Designing a nanobody against bacterial ribosomal protein bS16

The small ribosomal subunit protein bS16 poses a mixed chemical problem: its surface sets basic side chains beside aromatic and aliphatic ones. A binder has to cover the greasy parts without leaving nearby charges cut off from water and unpaired. The candidate here was a 118-residue nanobody.

Target sequence: MSVKIRLRRISDTAKKRFNFRVVVIDERQPRDGRVIEEIGYYDPSKTPASLKIDKQKFEDWQKKGAVASQTLKSLIKKVK

Starting nanobody: EVQLVESGGGVVQPGGSLRLSCAASGFTFDIYEEYWYRQAAGIERELIATIELEGDIYYVDSVKGRFTISRDNSENTMYLQMNSLRAEDTGLYYCARLDMLLGAKTYWGQGTLVTVSS

Computed backbone of the complex, before any changes:
Amino acid sequence: MSVKIRLRRISDTAKKRFNFRVVVIDERQPRDGRVIEEIGYYDPSKTPASLKIDKQKFEDWQKKGAVASQTLKSLIKKVK
Amino acid sequence: EVQLVESGGGVVQPGGSLRLSCAASGFTFDIYEEYWYRQAAGIERELIATIELEGDIYYVDSVKGRFTISRDNSENTMYLQMNSLRAEDTGLYYCARLDMLLGAKTYWGQGTLVTVSS
């Protein structure tokens, strides 16, 4: 199963927008059809940084074999 | 004492190549993005290449196919390979790192000068 849970930037990097979605994607699909579901968001510009993930959906996808990126795993441990 | 130090700039003829380095030290955070910017005289600093948070790479159209960004994590160093250089690429080149963990703070190097002239 090539399904991943990862961060996706939602704004133009050149405009210094720092907003991300937590997305479930199928990496076997063409780029336009990859995103299966958005399950959260991450805003590092807040103090403290704001991370919100739908825990039920996150766990359900992991039970189906989806793998969280190393960056997302690290972020979950560090943002409280 | 966080520090970014660029190197590798110089004078080169049109069509030539240069490889820029950005050595990072003193950083204790590991949730970040990295950038190359450039600034020509009289123009605002412009973003040209990014290694995004999840490792995806972005280039502006003016450098696509000519410039390649990369990173050597064992040396904590980012690179910009610049091929097929043009006069319009002349400018001061900066690397930058954005701390994404606490407050989204950007750190800048001092820049390295690239001059493309015949």

Nothing was measured in a lab, and every structure and verdict below came from a computational prediction. Each variant was compared with the baseline, meaning the best design up to that point. Numbering is sequential along each chain and follows no antibody scheme.

1. The replacement Glu33→Asp was predicted to destabilize binding. In CDR1, Glu33 had formed a salt bridge with target Arg9, and with Asp the nanobody could not be placed reliably. Asp keeps the charge but is one methylene shorter, which suggests that reach mattered as well as charge.

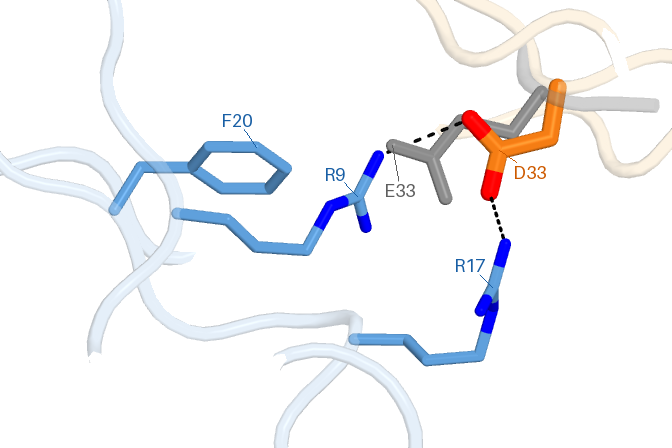
Glu33→Asp, with the old side chain in gray, the new one in orange, and target Arg9, Arg17 and Phe20 in blue. Here and below, any dashes link polar atoms that lie close in one sampled model; the description keeps to bonds found in a majority of the models.

2. As a variant of the baseline, Ile31→Asn was a weaker predicted binder. Ile31, in CDR1, had only grazed target Tyr42, Thr71, Ser74 and Leu75. Asn hydrogen-bonded to Ser74 and rested against Leu75 on the target helix, but that bond may not have repaid the cost of taking an amide out of water.

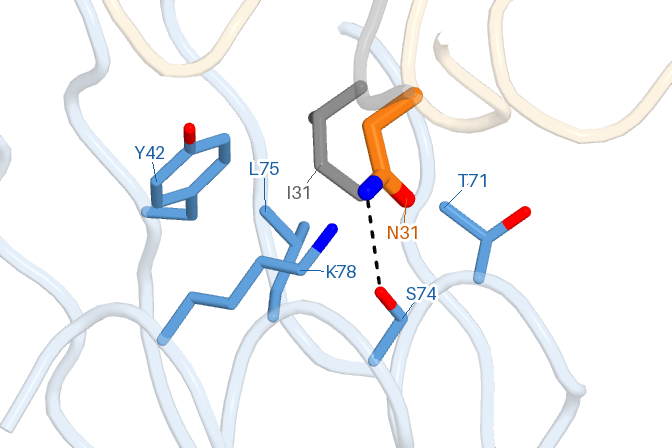
Ile31→Asn beside target Tyr42, Thr71, Ser74, Leu75 and Lys78.

3. Grafting Ile31→Asn + Glu33→Trp + Leu101→Tyr onto the baseline greatly loosened its modelled grip. No dependable pose emerged to show new contacts. The variant removed the acid paired with target Arg9 and altered the CDR3 leucine lying against target Lys78, on top of the already unfavorable Asn31, so the blame could not be divided.

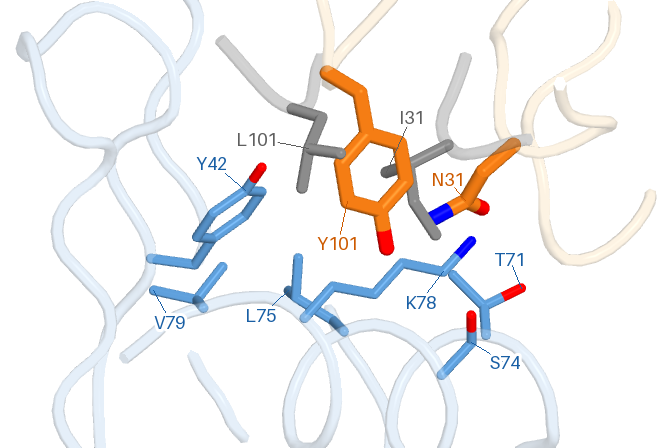
Leu101→Tyr and Ile31→Asn laid onto the earlier pose, near target Ser74, Leu75, Lys78 and Val79.

4. For Ile31→Phe + Ala104→Lys, the computed verdict was roughly neutral. Phe31 lay along target Thr71, Ser74, Leu75 and Lys78. In CDR3, Lys104 kept alanine's contact with target Ser45 but lost its packing on Phe18 and its backbone hydrogen bond with Pro44. Binder Met100 traded target Pro44 for Phe18, and binder Leu53 let go of target Leu7. Gains and losses may have cancelled, and neither replacement was kept.

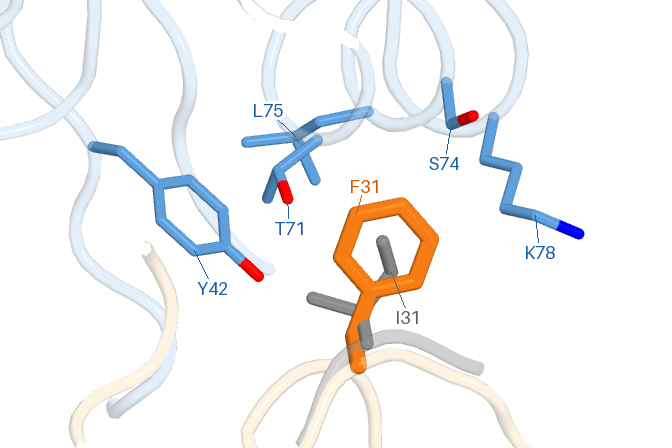
Ile31→Phe with target Tyr42, Thr71, Ser74, Leu75 and Lys78.

5. The variant Glu33→Val + Leu53→Thr + Gly103→Trp was predicted to bind far more weakly. Its position on the target was uncertain. Val could not replace the salt bridge to target Arg9, Thr offered less hydrophobic surface where CDR2 had met target Leu7, Phe20 and Thr71, and Trp added bulk where CDR3 had skimmed the target from Pro44 to Thr47. Any of these could have contributed.

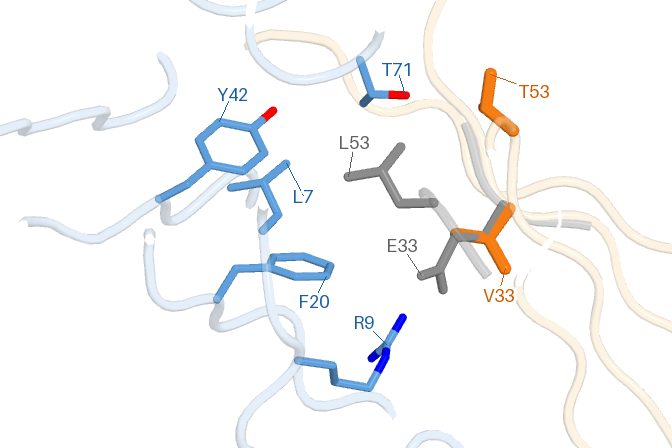
Leu53→Thr and Glu33→Val laid onto the earlier pose, near target Leu7, Arg9, Phe20 and Thr71.

6. Putting Met100→Leu into the baseline improved its predicted grip. This CDR3 residue kept its backbone hydrogen bond to target Tyr42 and its packing against Phe20 and Pro44, and now reached target Phe18 too. Binder Asp30 also gained a hydrogen bond to target Ser74. The branched, less flexible leucine probably fitted the aromatic patch better, and it was carried forward.

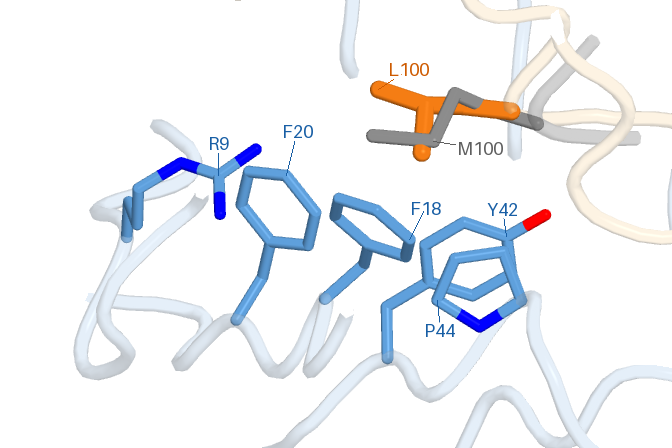
Met100→Leu among target Phe18, Phe20, Tyr42 and Pro44.

7. The combination Asp30→Trp + Glu54→Leu + Gly103→Val was computed to be strongly destabilizing for binding. It gave no trustworthy pose. Binder Asp30 had bonded to target Ser74 and Lys78, while Glu54 in CDR2 had hydrogen-bonded to target Ser69 and the Leu7 backbone. Losing both acids was a plausible cause, though Val103 might also have crowded target Pro44.

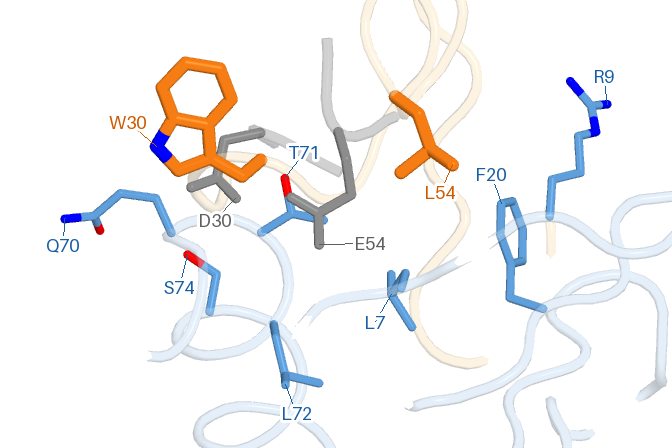
Glu54→Leu and Asp30→Trp with target Leu7, Thr71, Leu72 and Ser74.

8. Compared with the baseline, Leu53→Tyr made a much weaker predicted binder. Leucine had nestled against target Leu7, Phe20 and Thr71, whereas the tyrosine variant found no convincing placement. That spot probably lacked room for a long, rigid ring ending in a hydroxyl.

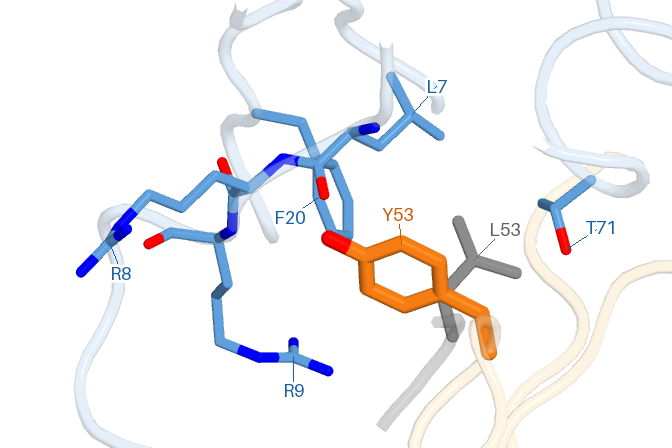
Leu53→Tyr beside target Leu7, Arg9, Phe20 and Thr71.

9. Adding Glu54→Leu + Leu100→Phe + Gly103→Ser sharply loosened the modelled hold on the target. The bound arrangement was left unresolved. Leu54 again could not make glutamate's side-chain hydrogen bonds, Phe100 may have been too large beside target Phe18 and Phe20, and Ser103 took away glycine's backbone freedom near target Pro44. Their effects could not be separated.

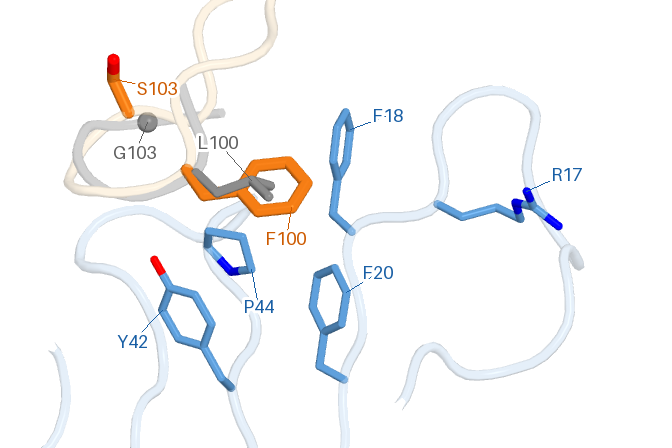
Leu100→Phe and Gly103→Ser near target Phe18, Phe20, Tyr42 and Pro44.

10. The pair Tyr58→Asn + Ala104→Leu was predicted to stabilize binding. In this baseline Ala104 had packed only against target Ser45, while Leu spread across Phe18, Pro44 and Ser45. The backbone of binder Leu53 gained a hydrogen bond to target Thr71, and binder Leu100 lost target Pro44. Position 58 in CDR2 made no lasting contact either way, so the leucine was the likelier contributor, although it was never tested alone. Both replacements entered the baseline.

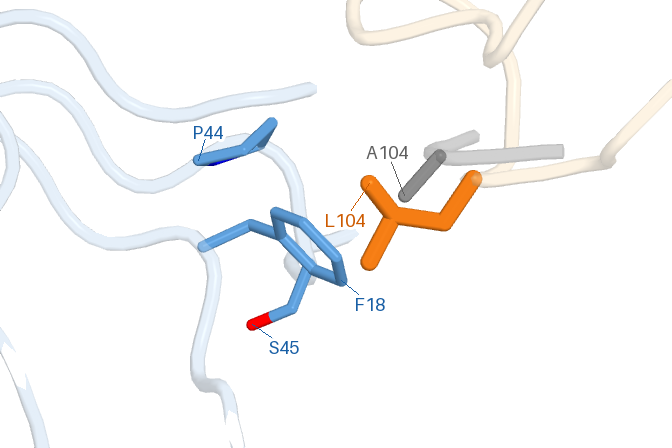
Ala104→Leu with target Phe18, Pro44 and Ser45.

11. With Tyr35→Gly, the nanobody was expected to bind more weakly than the baseline. This CDR1 tyrosine had merely brushed target Phe18, and glycine made no consistent contact. So small a loss hardly explained the result; the ring may have supported the nanobody's own loops.

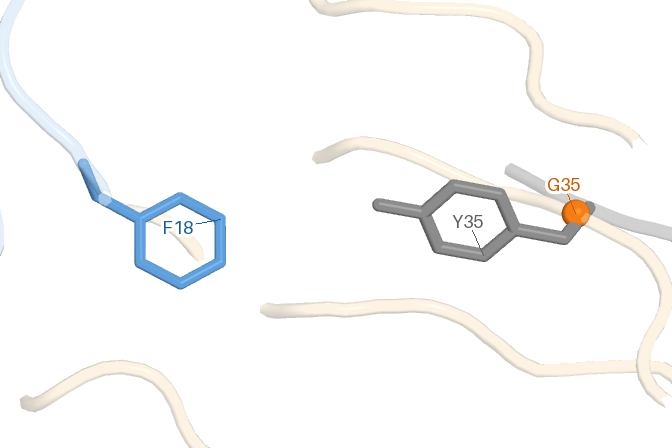
Tyr35→Gly near target Phe18.

12. Grafting Thr50→Leu onto the baseline left its predicted grip about the same. Neither side chain at this CDR2 position engaged the target steadily, which fitted the lack of effect. The baseline stayed as it was.

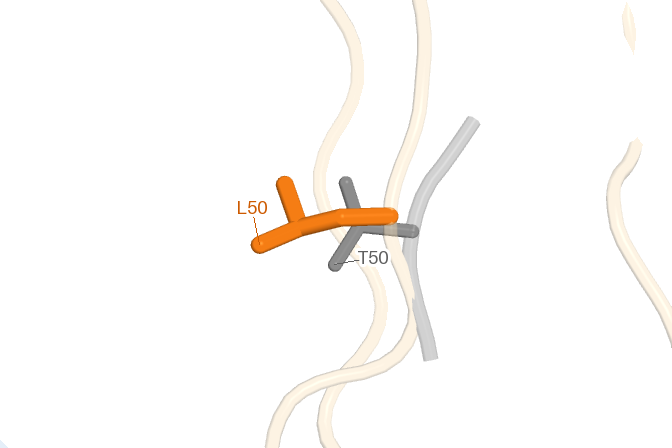
Thr50→Leu, with no target residue close enough to be drawn.

13. For Glu54→Trp, the prediction was a large destabilization of binding. Glutamate had packed against target Arg6, Leu7 and Thr71 while hydrogen-bonding to Ser69 and the Leu7 backbone. The nanobody now took a different pose, with Trp against target Leu7, Phe20, Tyr42 and Thr71. Hydrophobic bulk apparently could not substitute for a polar anchor that helped set the orientation.

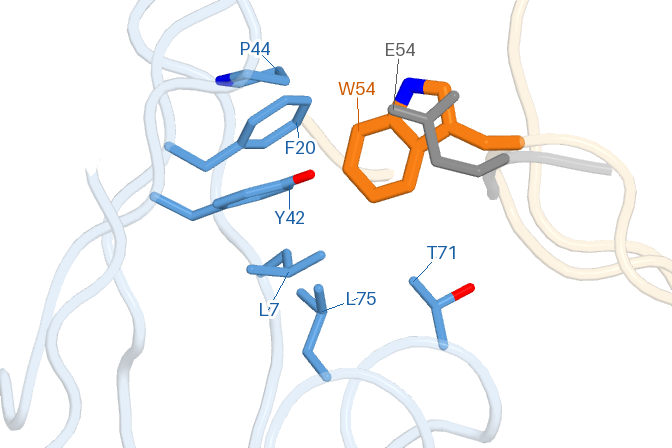
Glu54→Trp with the old binder laid onto the new pose, near target Leu7, Phe20, Tyr42 and Thr71.

14. As a variant of the baseline, Glu54→Asp + Leu100→Ala + Leu104→Val was a far weaker computed binder. Asp54 kept the hydrogen bonds and added a salt bridge to target Arg6, but both it and binder Leu53 stopped packing against target Thr71. Ala100 retained the backbone bond to target Tyr42 and touched Pro44, yet gave up Phe18 and Phe20. Val104 lost target Pro44. Shortening all three side chains probably cost more in packing than the salt bridge returned.

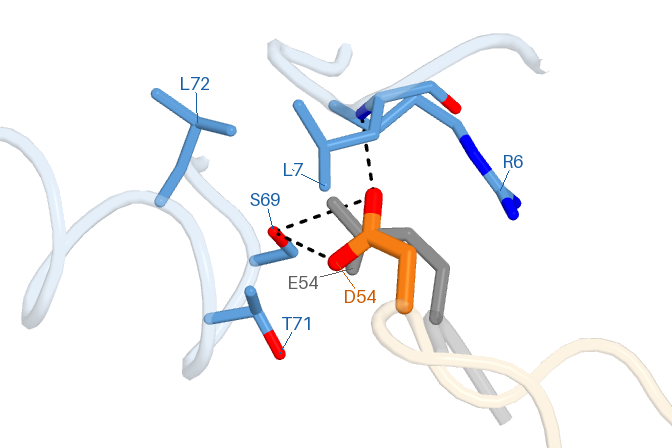
Glu54→Asp with target Arg6, Leu7, Ser69 and Thr71.

15. Introducing Thr50→Leu + Leu98→Ile + Leu102→His tightened the modelled grip. Leu50 now touched target Thr13. In CDR3, Ile98 kept leucine's contact with target Phe18, and position 102 had no regular partner before or after. Binder Glu52 gained packing on target Arg9 and binder Leu100 regained Pro44, while binder Leu53 lost its backbone bond to target Thr71. Since Leu50 alone had been neutral, the gain presumably came from the other replacements or from the combination. All three were kept.

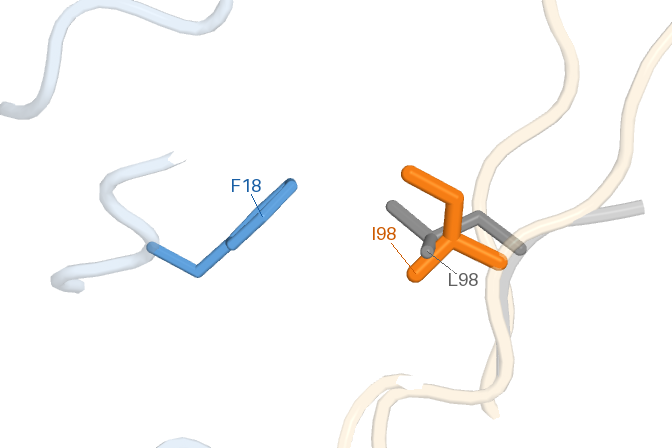
Leu98→Ile beside target Phe18.

16. The set Asp30→Asn + Ile31→Leu + Glu33→Ile was predicted to destabilize binding severely. No credible complex was obtained. The CDR1 charges that had paired with target Lys78 and Arg9 were both gone, and the side chain against target Leu75 was reshaped. The lost salt bridges were the likeliest cause, though none of these replacements was tried alone.

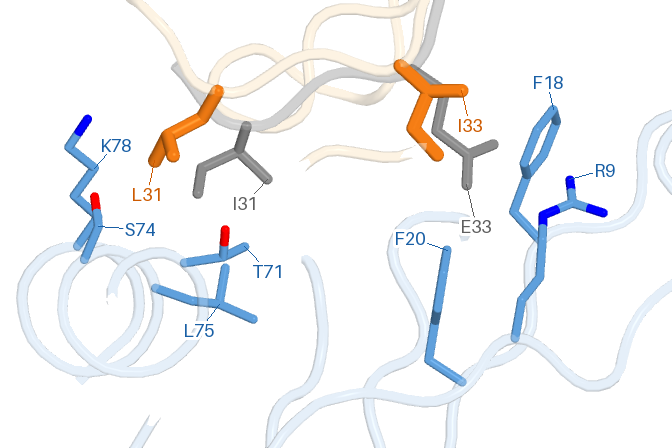
Glu33→Ile and Ile31→Leu laid onto the earlier pose, near target Arg9, Phe20, Leu75 and Lys78.

The best design overall was variant 15, which carried Thr50→Leu + Tyr58→Asn + Leu98→Ile + Met100→Leu + Leu102→His + Ala104→Leu. It was predicted to bind far better than the starting nanobody, with moderate confidence in the modelled interface.

Final nanobody: EVQLVESGGGVVQPGGSLRLSCAASGFTFDIYEEYWYRQAAGIERELIALIELEGDINYVDSVKGRFTISRDNSENTMYLQMNSLRAEDTGLYYCARIDLLHGLKTYWGQGTLVTVSS

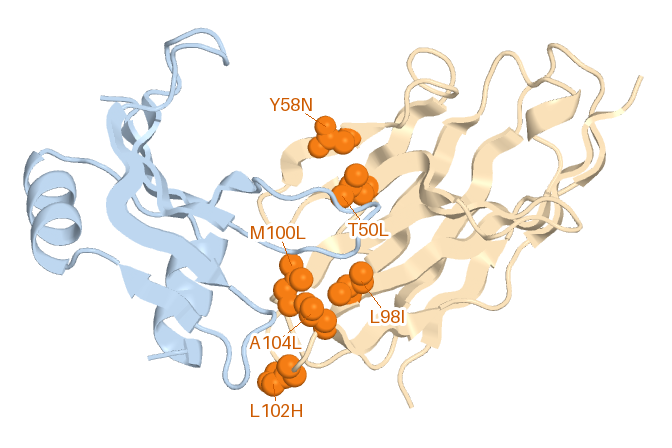
The whole final complex, with the target in pale blue, the binder in pale orange and the side chains that differ from the start as orange spheres.

Against this target, the predictions favor aliphatic packing bordered by acids. On the binder, Leu53 covers target Leu7, Phe20 and Thr71, while Ile98, Leu100 and Leu104 gather around target Phe18, with the Leu100 backbone bonded to target Tyr42. Leucine at 100 was the only improvement isolated by a single replacement. Toward the edges, binder Leu47 and Leu50 meet target Thr13, binder Ile31 meets target Leu75, and binder Leu101 meets target Lys78.

Among the binder's acids, the predictions favor full-length glutamate at 33 for target Arg9, and glutamate at 54 for target Ser69 and the Leu7 backbone. Binder Asp30 pairs with target Ser74 and Lys78, but was changed only alongside other residues. Binder Asp56, which bridges target Arg6 and Arg31, was never varied.

The predictions argue against shortening or neutralizing the binder's Glu33, placing large aromatics at 53 or 54, putting Asn at 31, stripping the ring from 35, or shrinking 54, 100 and 104 together. An extra hydrogen bond or salt bridge did not guarantee better predicted binding, and the variants that improved all kept the existing acids while extending the packing nearby.